# Mutations in an antibody Fv against anaerobic ribonucleoside-triphosphate reductase

The target was anaerobic ribonucleoside-triphosphate reductase from Clostridiaceae.

Target sequence, possibly a single domain: MKIIKRSGNIESFNLEKIRTSLENCANDVNVTLTEGDIKTILSDILSTLEKTRKDASPTSVYEIRGLIYTILINHKFETLCKAYMFEE

Starting Fv, numbered sequentially along its heavy (H:) and light (L:) chains: VH: EVKLLESGGGLVKPGGSLKLSCTASGIIIAYKRMSWVRQIPEKRLEWVASIDVQGEANYPDSVAGRFTISRDNVRNILYLQMSSLRSEDTALYYCARLNLPQYWGQGTLVTVSS VL: DIVMTQAAFSNPVTLGTSASISCRSTKSLQKYDGYNQLYWYLQKPGQSPQLLIYQASHLYSGVPNRFSSSGSGTDFTLRISRVEAEDVGVYYCAQGLEIPRTFGGGTKLEIK

In silico complex, binder last:
């Protein structure tokens, strides 16, 4: 699966980059994410993308951010969600 | 483009005080853990302060009680208030974001000498 | 505090050959999730540190793939294939597992 970046560049989708971003945001706000928490969040991201992507069509950074918002809220990570969603 | 620009370094006598500033652009420090790291003469790097999004600060024992990290989220400026300075505090002081994505300033030199 | 130990100098290398830099910690840097909280930096003369490797094996954005890292737990190695003149500087390892965050003493890469 490919991802369209904010720049318009197309890259391979990399769940590891999302993991890293979540861990860094959690540290920014001093929230503990367990191994189980991270695995559950990443699994939900992947399963939702697979459900909505039956072919090799790319996702985008905007779709991923919206999906992460919904998943974090659903898992009750409100503080982390706020930190992740804030623009630089 | 993210830029971190330190200022406020200089020569100070032992026991004195100094306040460092880091002006940030291209990054909103209100939503990031920010740090100060010093480079002690020659090669040693030492983390000396961090402040999280809630404003909670952490320090190593070497500076605890003498240094205070703070920030002005409106002006996007990170501060390091240093008190009771000692000769071993002589270093180049970097403003940094150590979580990813990572950014460093150029550093501001603090010299503590009689 | 976790102490990070590096030799002060690497063996001098010829341009275009490989180099290795070692780092040891007094405590395992592996988290319960399996990721090692080890970071590698290069500080070129007159510059601030720049991140090369995070979590012991991940190449930071913009870093050439001739840089790599191996190791786990307490022993880590940074490898540079085909050393270039721009690689001259001091290499630091650092741990991100515990507060206080701590750095190694640095290893100076020398070219012959």
């Amino acid at each position: 699966m490919k991802i369209i970046k904010r720049s318009g560049n197309i890259e391979s989708f990399n769940l590891e980059k999302i993991r890293t971003s979540l861990e860094n945001c959690a540290n920014d706000v001093n929230v503990t994410l367990t191994e189980g928490d991270i695995k559950t969040i990443l699994s939900d991201i992947l399963s939702t993308l697979e459900k909505t992507r039956k072919d090799a069509s790319p996702t985008s950074v905007y779709e991923i951010r919206g999906l992460i918002y919904t998943i974090l809220i659903n898992h009750k990570f409100e503080t982390l969600c706020k930190a992740y969603m804030f623009e630089e | 483009e993210v830029k971190l620009l330190e200022s406020g370094g200089g020569l100070v006598k032992p026991g004195g005080s100094l306040k460092l500033s880091c002006t940030a652009s291209g990054i909103i420090i209100a939503y990031k853990r920010m740090s100060w790291v010093r480079q002690i003469p020659e090669k040693r790097l030492e983390w000396v302060a961090s402040i999280d999004v809630q404003g909670e600060a952490n320090y190593p024992d070497s500076v605890a009680g003498r240094f205070t990290i703070s920030r002005d989220n409106v002006r996007n400026i990170l501060y390091l208030q240093m008190s009771s300075l000692r000769s071993e505090d002589t270093a180049l002081y970097y403003c940094a974001r150590l979580n990813l994505p990572q950014y460093w300033g150029q550093g501001t030199l603090v010299t503590v000498s009689s | 505090d976790i102490v990070m130990t590096q030799a002060a100098f690497s063996n001098p290398v010829t341009l275009g050959t490989s180099a290795s830099i070692s780092c040891r910690s007094t405590k395992s840097l592996q988290k319960y999730d399996g990721y090692n909280q080890l970071y590698w930096y290069l500080q070129k003369p007159g510059q601030s540190p720049q991140l090369l490797i995070y979590q012991a094996s991940h190449l930071y954005s913009g870093v050439p793939n001739r840089f790599s890292s191996s190791g786990s737990g307490t022993d880590f190695t940074l490898r540079i294939s085909r050393v270039e003149a721009e690689d001259v500087g001091v290499y630091y390892c650092a741990q991100g597992l515990e507060i206080p965050r701590t750095f190694g003493g640095g290893t100076k890469l020398e070219i012959k």

All structures and outcomes here were predicted by a model, not measured, and real binding may differ.

## Design 1: L:Y32->F

The mutation L:Y32->F in CDR-L1 made the modelled interaction much weaker. The tyrosine had rested against target E35, whereas with phenylalanine the antibody could not be placed reliably. The two rings differ only by a hydroxyl, which may have suited the acidic neighbor, although no specific hydrogen bond explained so large a loss. The parent sequence stayed as it was.

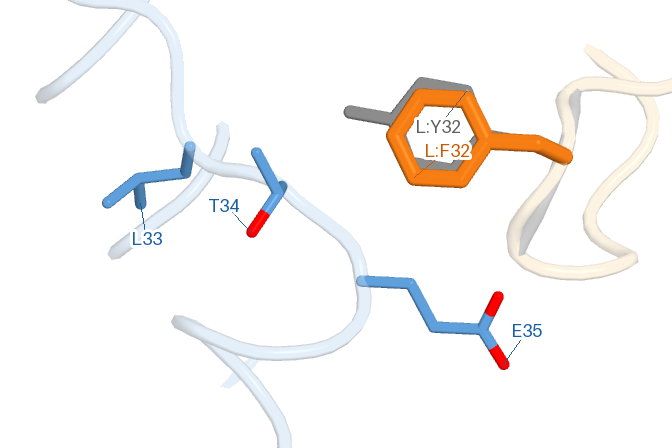
L:Y32->F is overlaid on the parent pose, with the old side chain in gray, the new one in orange and target L33, T34 and E35 in blue. Each close-up shows one of several predicted models, with close polar atoms joined by dashes; the discussion ignores those that don't recur across predictions.

## Design 2: H:L100->I

In CDR-H3, H:L100->I was computed to be strongly unfavorable and was dropped. The leucine had lain against target N24 while its backbone formed a hydrogen bond to the same residue. Isoleucine gave no dependable model of the complex. It branches closer to the main chain, so it may have crowded that bond despite being the same size.

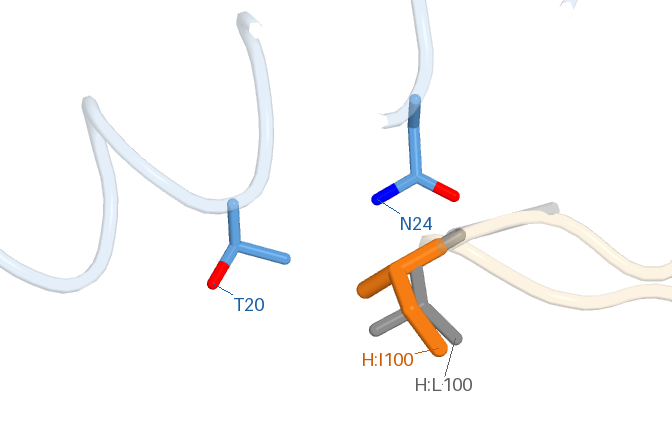
H:L100->I is superimposed on the parent pose beside target T20 and N24.

## Design 3: H:I28->K

The modelled interaction became far weaker with H:I28->K in CDR-H1, so isoleucine remained. It had only grazed target E88. A lysine might have been expected to pair with that acid, but no convincing arrangement of the complex emerged. The light original contact did not explain the loss.

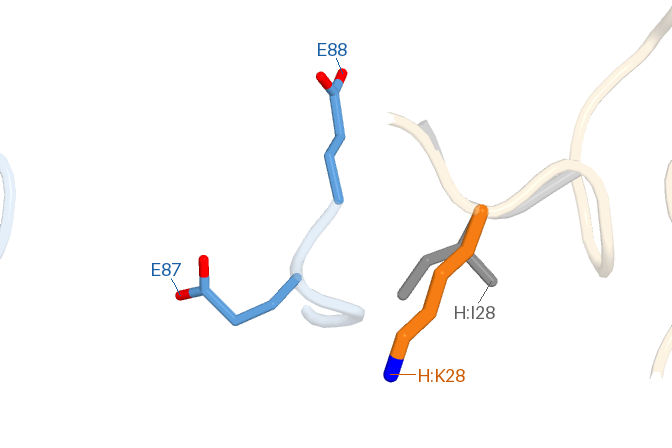
H:I28->K is laid onto the parent pose near target E87 and E88.

## Design 4: H:D52->A

H:D52->A in CDR-H2 was computed to be favorable and entered the parent sequence. Both aspartate and alanine made only marginal contact with target D28 and N30, but after the mutation H:R33 and H:E56 each gained a hydrogen bond to N30. The benefit therefore seemed indirect. Removing a carboxylate near target D28 may have eased repulsion and given the neighboring side chains room to settle.

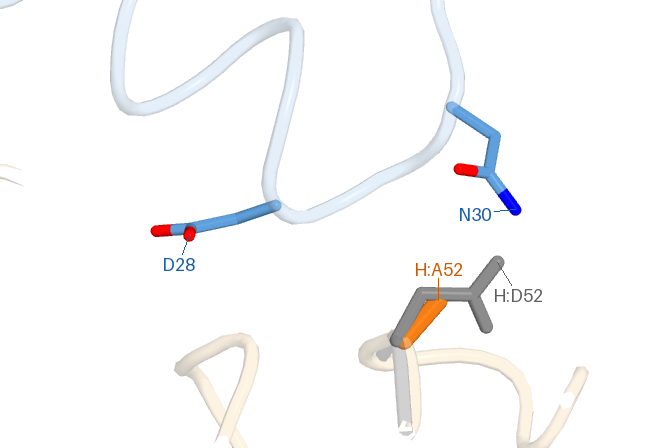
H:D52->A is shown with target D28 and N30.

## Design 5: L:D33->S

With L:D33->S in CDR-L1, the modelled interaction grew stronger, and the mutation was carried forward. The aspartate had formed a salt bridge with target R19 but also lay near the like charge of target E23. Serine had neither interaction and merely brushed target E35. Meanwhile, L:Y32 gained packing against target I38, and L:Y35 a hydrogen bond to target R19. These contacts and the relief of repulsion apparently outweighed the lost salt bridge.

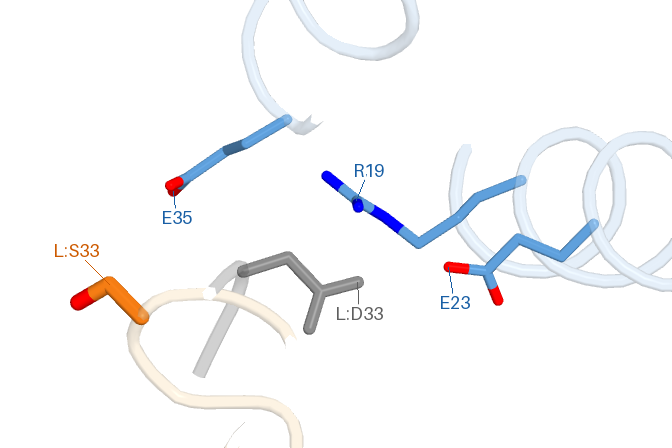
L:D33->S appears with target R19, E23 and E35.

## Design 6: L:Y35->R

L:Y35->R, also in CDR-L1, left the modelled interaction about the same and was not adopted. The tyrosine had packed against and hydrogen-bonded to target E16 and R19. Arginine formed salt bridges with target E16 and E23, but its contact with R19 brought two positive charges together. On this patch of mixed charge, the gains and costs probably cancelled.

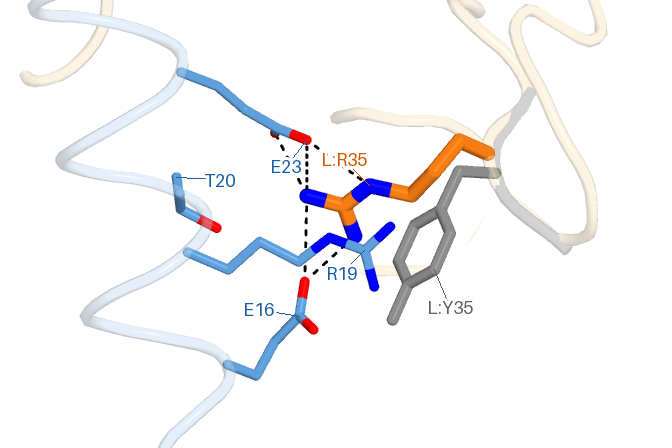
L:Y35->R is drawn among target E16, R19, T20 and E23.

## Design 7: H:L100->N

The CDR-H3 mutation H:L100->N weakened the modelled interaction, and leucine was retained. Asparagine preserved the backbone hydrogen bond to target N24, but its side chain leaned on target T20 in place of N24. Both H:R33 and H:N99 lost their packing against target N27. New hydrogen bonds, from H:N99 to the N24 backbone and from L:Q55 to target R19, evidently did not compensate. Together with the isoleucine result, this suggested that leucine's particular shape helped seat the loop.

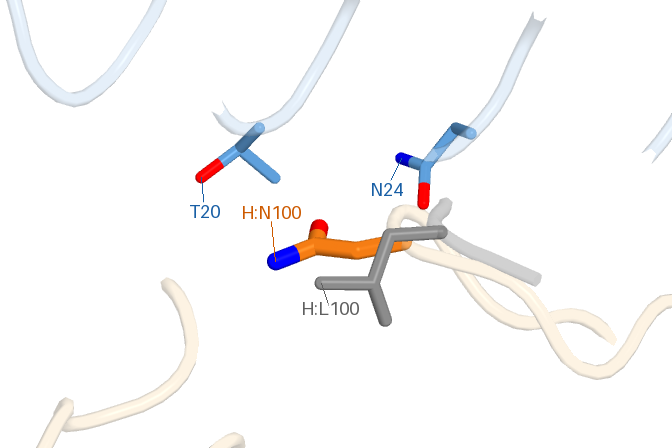
H:L100->N is shown next to target T20 and N24.

## Design 8: H:R33->Y

H:R33->Y in CDR-H1 was computed to be highly unfavorable and was discarded. The arginine had hydrogen-bonded to the side chain and backbone of target N27 and to target N30. It also packed against N27 and target D28, and its own backbone bonded to D28. With tyrosine, the placement of the antibody became uncertain. A rigid ring with one hydroxyl presumably could not replace a flexible side chain bearing several hydrogen bond donors.

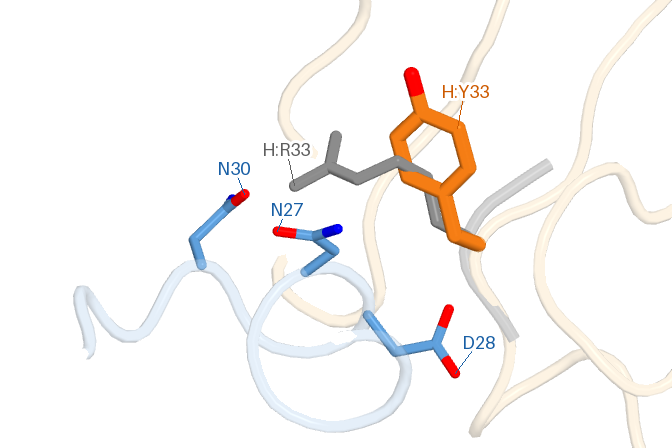
H:R33->Y is pictured with target N27, D28 and N30.

## Design 9: L:S33->K

L:S33->K in CDR-L1 was computed to be neutral, so serine stayed. Lysine, like serine, only skimmed target E35. Elsewhere, L:Y54 gained packing and L:Q55 a hydrogen bond with target T20, while L:Y35 lost its bond to target R19. That two such different residues fared alike suggested that the earlier gain had come from removing aspartate.

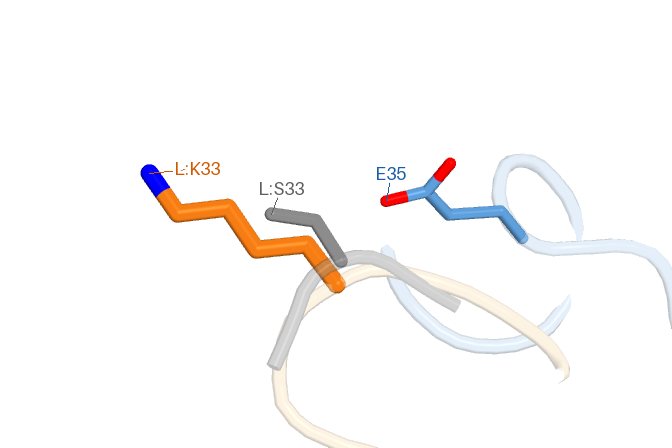
L:S33->K is seen beside target E35.

## Design 10: H:Y31->F

The modelled interaction hardly changed with H:Y31->F in CDR-H1, and the parent sequence was kept. Either ring rested against target F86, so the hydroxyl appeared dispensable in this aromatic contact. An added hydrogen bond between L:Q55 and target R19 brought no evident advantage.

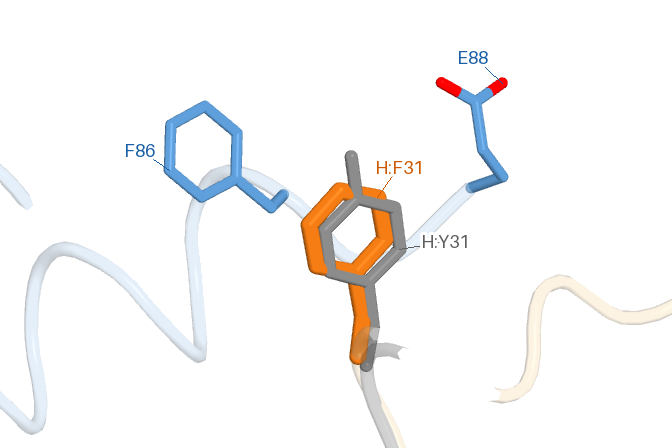
H:Y31->F is displayed with target F86 and E88.

## Design 11: H:N99->D

H:N99->D in CDR-H3 was computed to be unfavorable and was set aside. The asparagine had packed against target N24 and N27 and hydrogen-bonded to target N27 and D28. Aspartate kept only the bond to N27, and H:R33 lost a hydrogen bond to that residue. The likely cause was the exchange of an amide, which could donate a hydrogen bond to D28, for a carboxylate that repelled it.

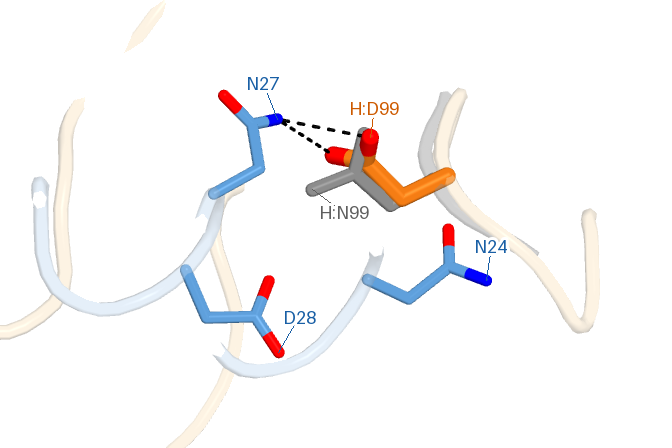
H:N99->D appears alongside target N24, N27 and D28.

## Design 12: H:N99->Y

At the same position, H:N99->Y gave a weaker modelled interaction and was not retained. Tyrosine still lay against target N27, but it lacked both of the asparagine's hydrogen bonds and its contact with target N24. H:R33 also lost its packing against N27. Avoiding a negative charge was thus not enough, and the site seemed to favor a compact amide.

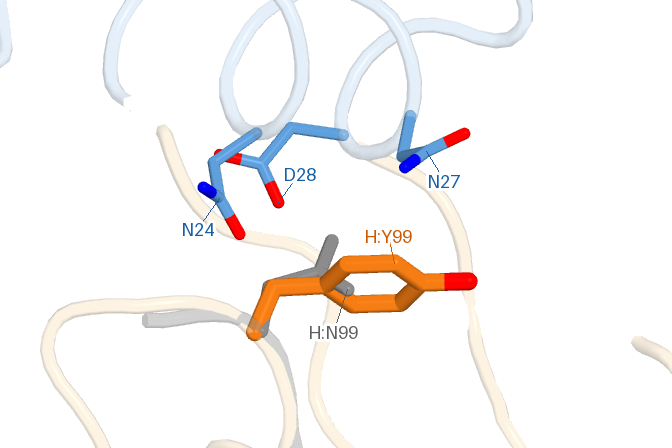
H:N99->Y is drawn with target N24, N27 and D28.

## Design 13: H:E56->Y

H:E56->Y in CDR-H2 made no appreciable difference to the modelled interaction, and glutamate remained. In this comparison, both side chains made only glancing contact with target N30. The glutamate's hydrogen bond to N30 was therefore not present in every model and probably contributed little.

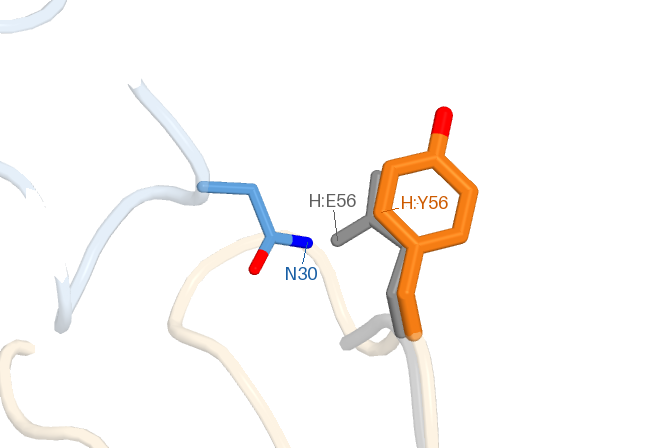
H:E56->Y is shown near target N30.

## Design 14: H:R33->I

A much weaker modelled interaction followed H:R33->I in CDR-H1, and arginine was kept. Where arginine had engaged target N27, D28 and N30, isoleucine yielded no trustworthy complex. Since neither an aromatic nor an aliphatic replacement was tolerated, the position appeared to depend on arginine's reach and hydrogen bonding.

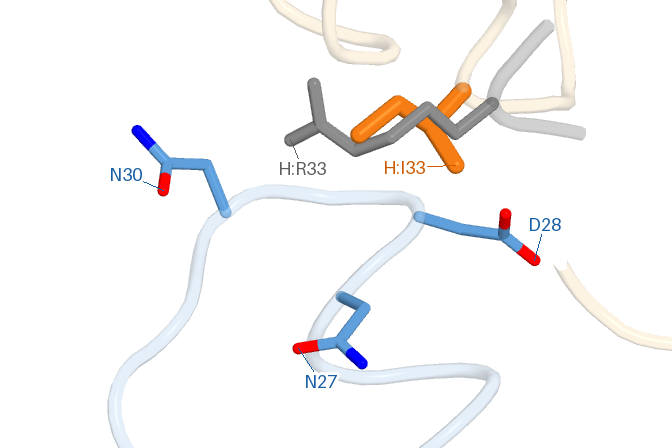
H:R33->I is seen with target N27, D28 and N30.

## Design 15: H:A52->F

In CDR-H2, H:A52->F was computed to be very unfavorable, leaving alanine in place. Alanine had scarcely reached target D28 and N30, whereas phenylalanine packed against N30. H:N99 gained a bond to the backbone of target N24, but H:R33 lost its packing and both hydrogen bonds with target N27. The ring probably displaced the arginine, consistent with the idea that alanine had helped by leaving it room.

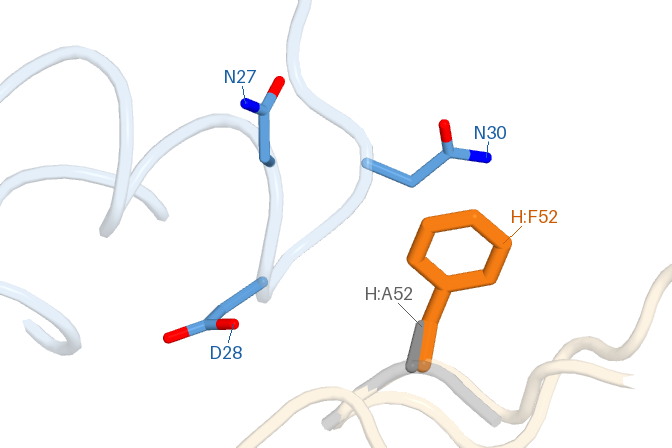
H:A52->F is pictured beside target N27, D28 and N30.

## Design 16: L:H58->S

L:H58->S in CDR-L2 left the modelled interaction essentially unchanged and was not taken up. Histidine had lightly touched target E16, and serine made no consistent contact, as suited a position at the rim of the interface. New packing between H:I28 and target F86 did not shift the outcome.

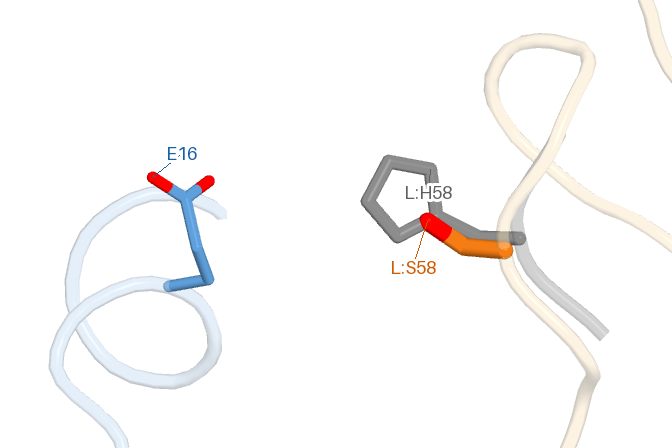
L:H58->S is displayed near target E16.

## Design 17: H:I28->T

The CDR-H1 mutation H:I28->T strengthened the modelled interaction and joined the parent sequence. By this stage, isoleucine had no persistent contact with the target. Threonine packed against target F86 and hydrogen-bonded to target E88 through both its side chain and its backbone. It keeps the branching of isoleucine while adding a hydroxyl. Given the lysine result, a short polar group seemed to fit here better than a long charged one.

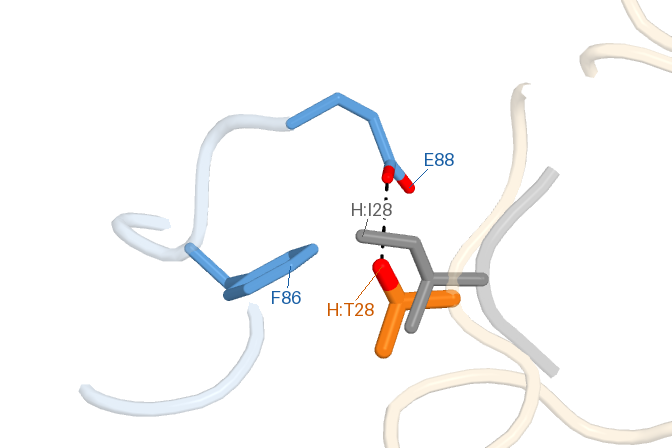
H:I28->T is shown with target F86 and E88.

## Design 18: L:S57->K

The computed effect of L:S57->K in CDR-L2 was negligible, and serine was retained. Neither residue made lasting contact with the target, so the added charge was probably too remote to matter.

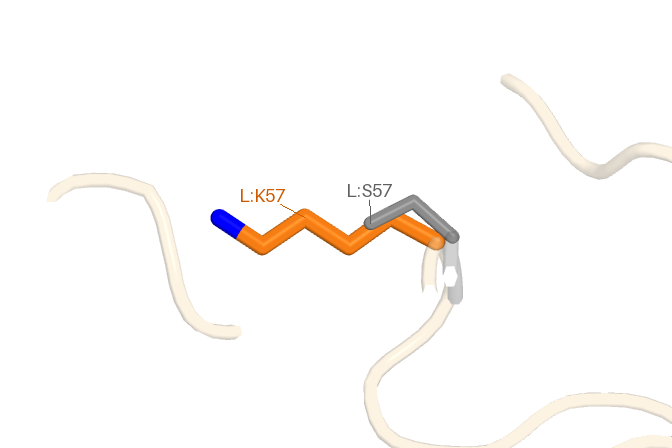
L:S57->K is shown with no target residue close enough to be drawn.

## The combination of H:I28->T, H:D52->A and L:D33->S

The best design carried these three mutations. Its modelled interaction was much stronger than that of the starting Fv, and its interface was predicted with confidence.

Final sequence: VH: EVKLLESGGGLVKPGGSLKLSCTASGITIAYKRMSWVRQIPEKRLEWVASIAVQGEANYPDSVAGRFTISRDNVRNILYLQMSSLRSEDTALYYCARLNLPQYWGQGTLVTVSS VL: DIVMTQAAFSNPVTLGTSASISCRSTKSLQKYSGYNQLYWYLQKPGQSPQLLIYQASHLYSGVPNRFSSSGSGTDFTLRISRVEAEDVGVYYCAQGLEIPRTFGGGTKLEIK

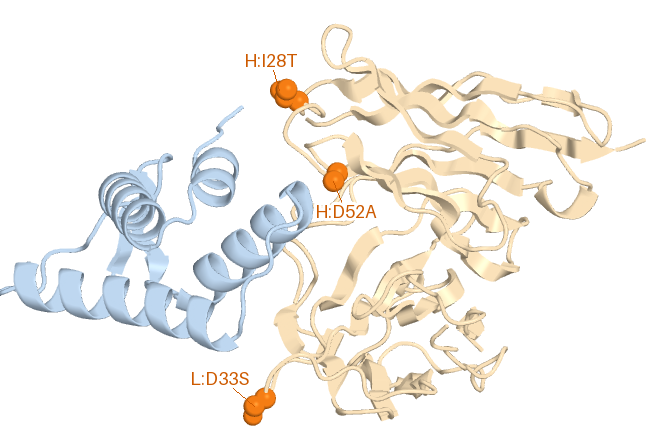
The whole final complex is shown with the target in pale blue, the binder in pale orange and the mutated side chains as orange spheres.

## What the predictions favored against this target

The predictions favored a heavy-chain network around target N24, N27, D28 and N30. It called for arginine's multiple donors at H:33, a small neutral amide at H:99 and the shape of leucine at H:100. The salt bridge from H:R97 to target D28 and the contacts of H:V53 and H:Q54 around target V29 completed this core, although none was tested by mutation.

Beside the core, a small uncharged residue was preferred at H:52. Target F86 and E88 were best met by threonine at H:28, with either tyrosine or phenylalanine at H:31. In the light chain, the models favored tyrosine at L:32, against target E35 and I38, and serine or lysine over aspartate at L:33. The single substitutions tried at H:56, L:35, L:57 and L:58 were tolerated without benefit.

The features to avoid were acidic side chains close to target D28 or E23, bulk at H:52 or H:99, and lysine at H:28. Even conservative changes were costly at H:100 and L:32. Around target E16, R19 and E23, where opposite charges lay together, the salt bridges examined offered no predicted advantage, probably because each came with a repulsion.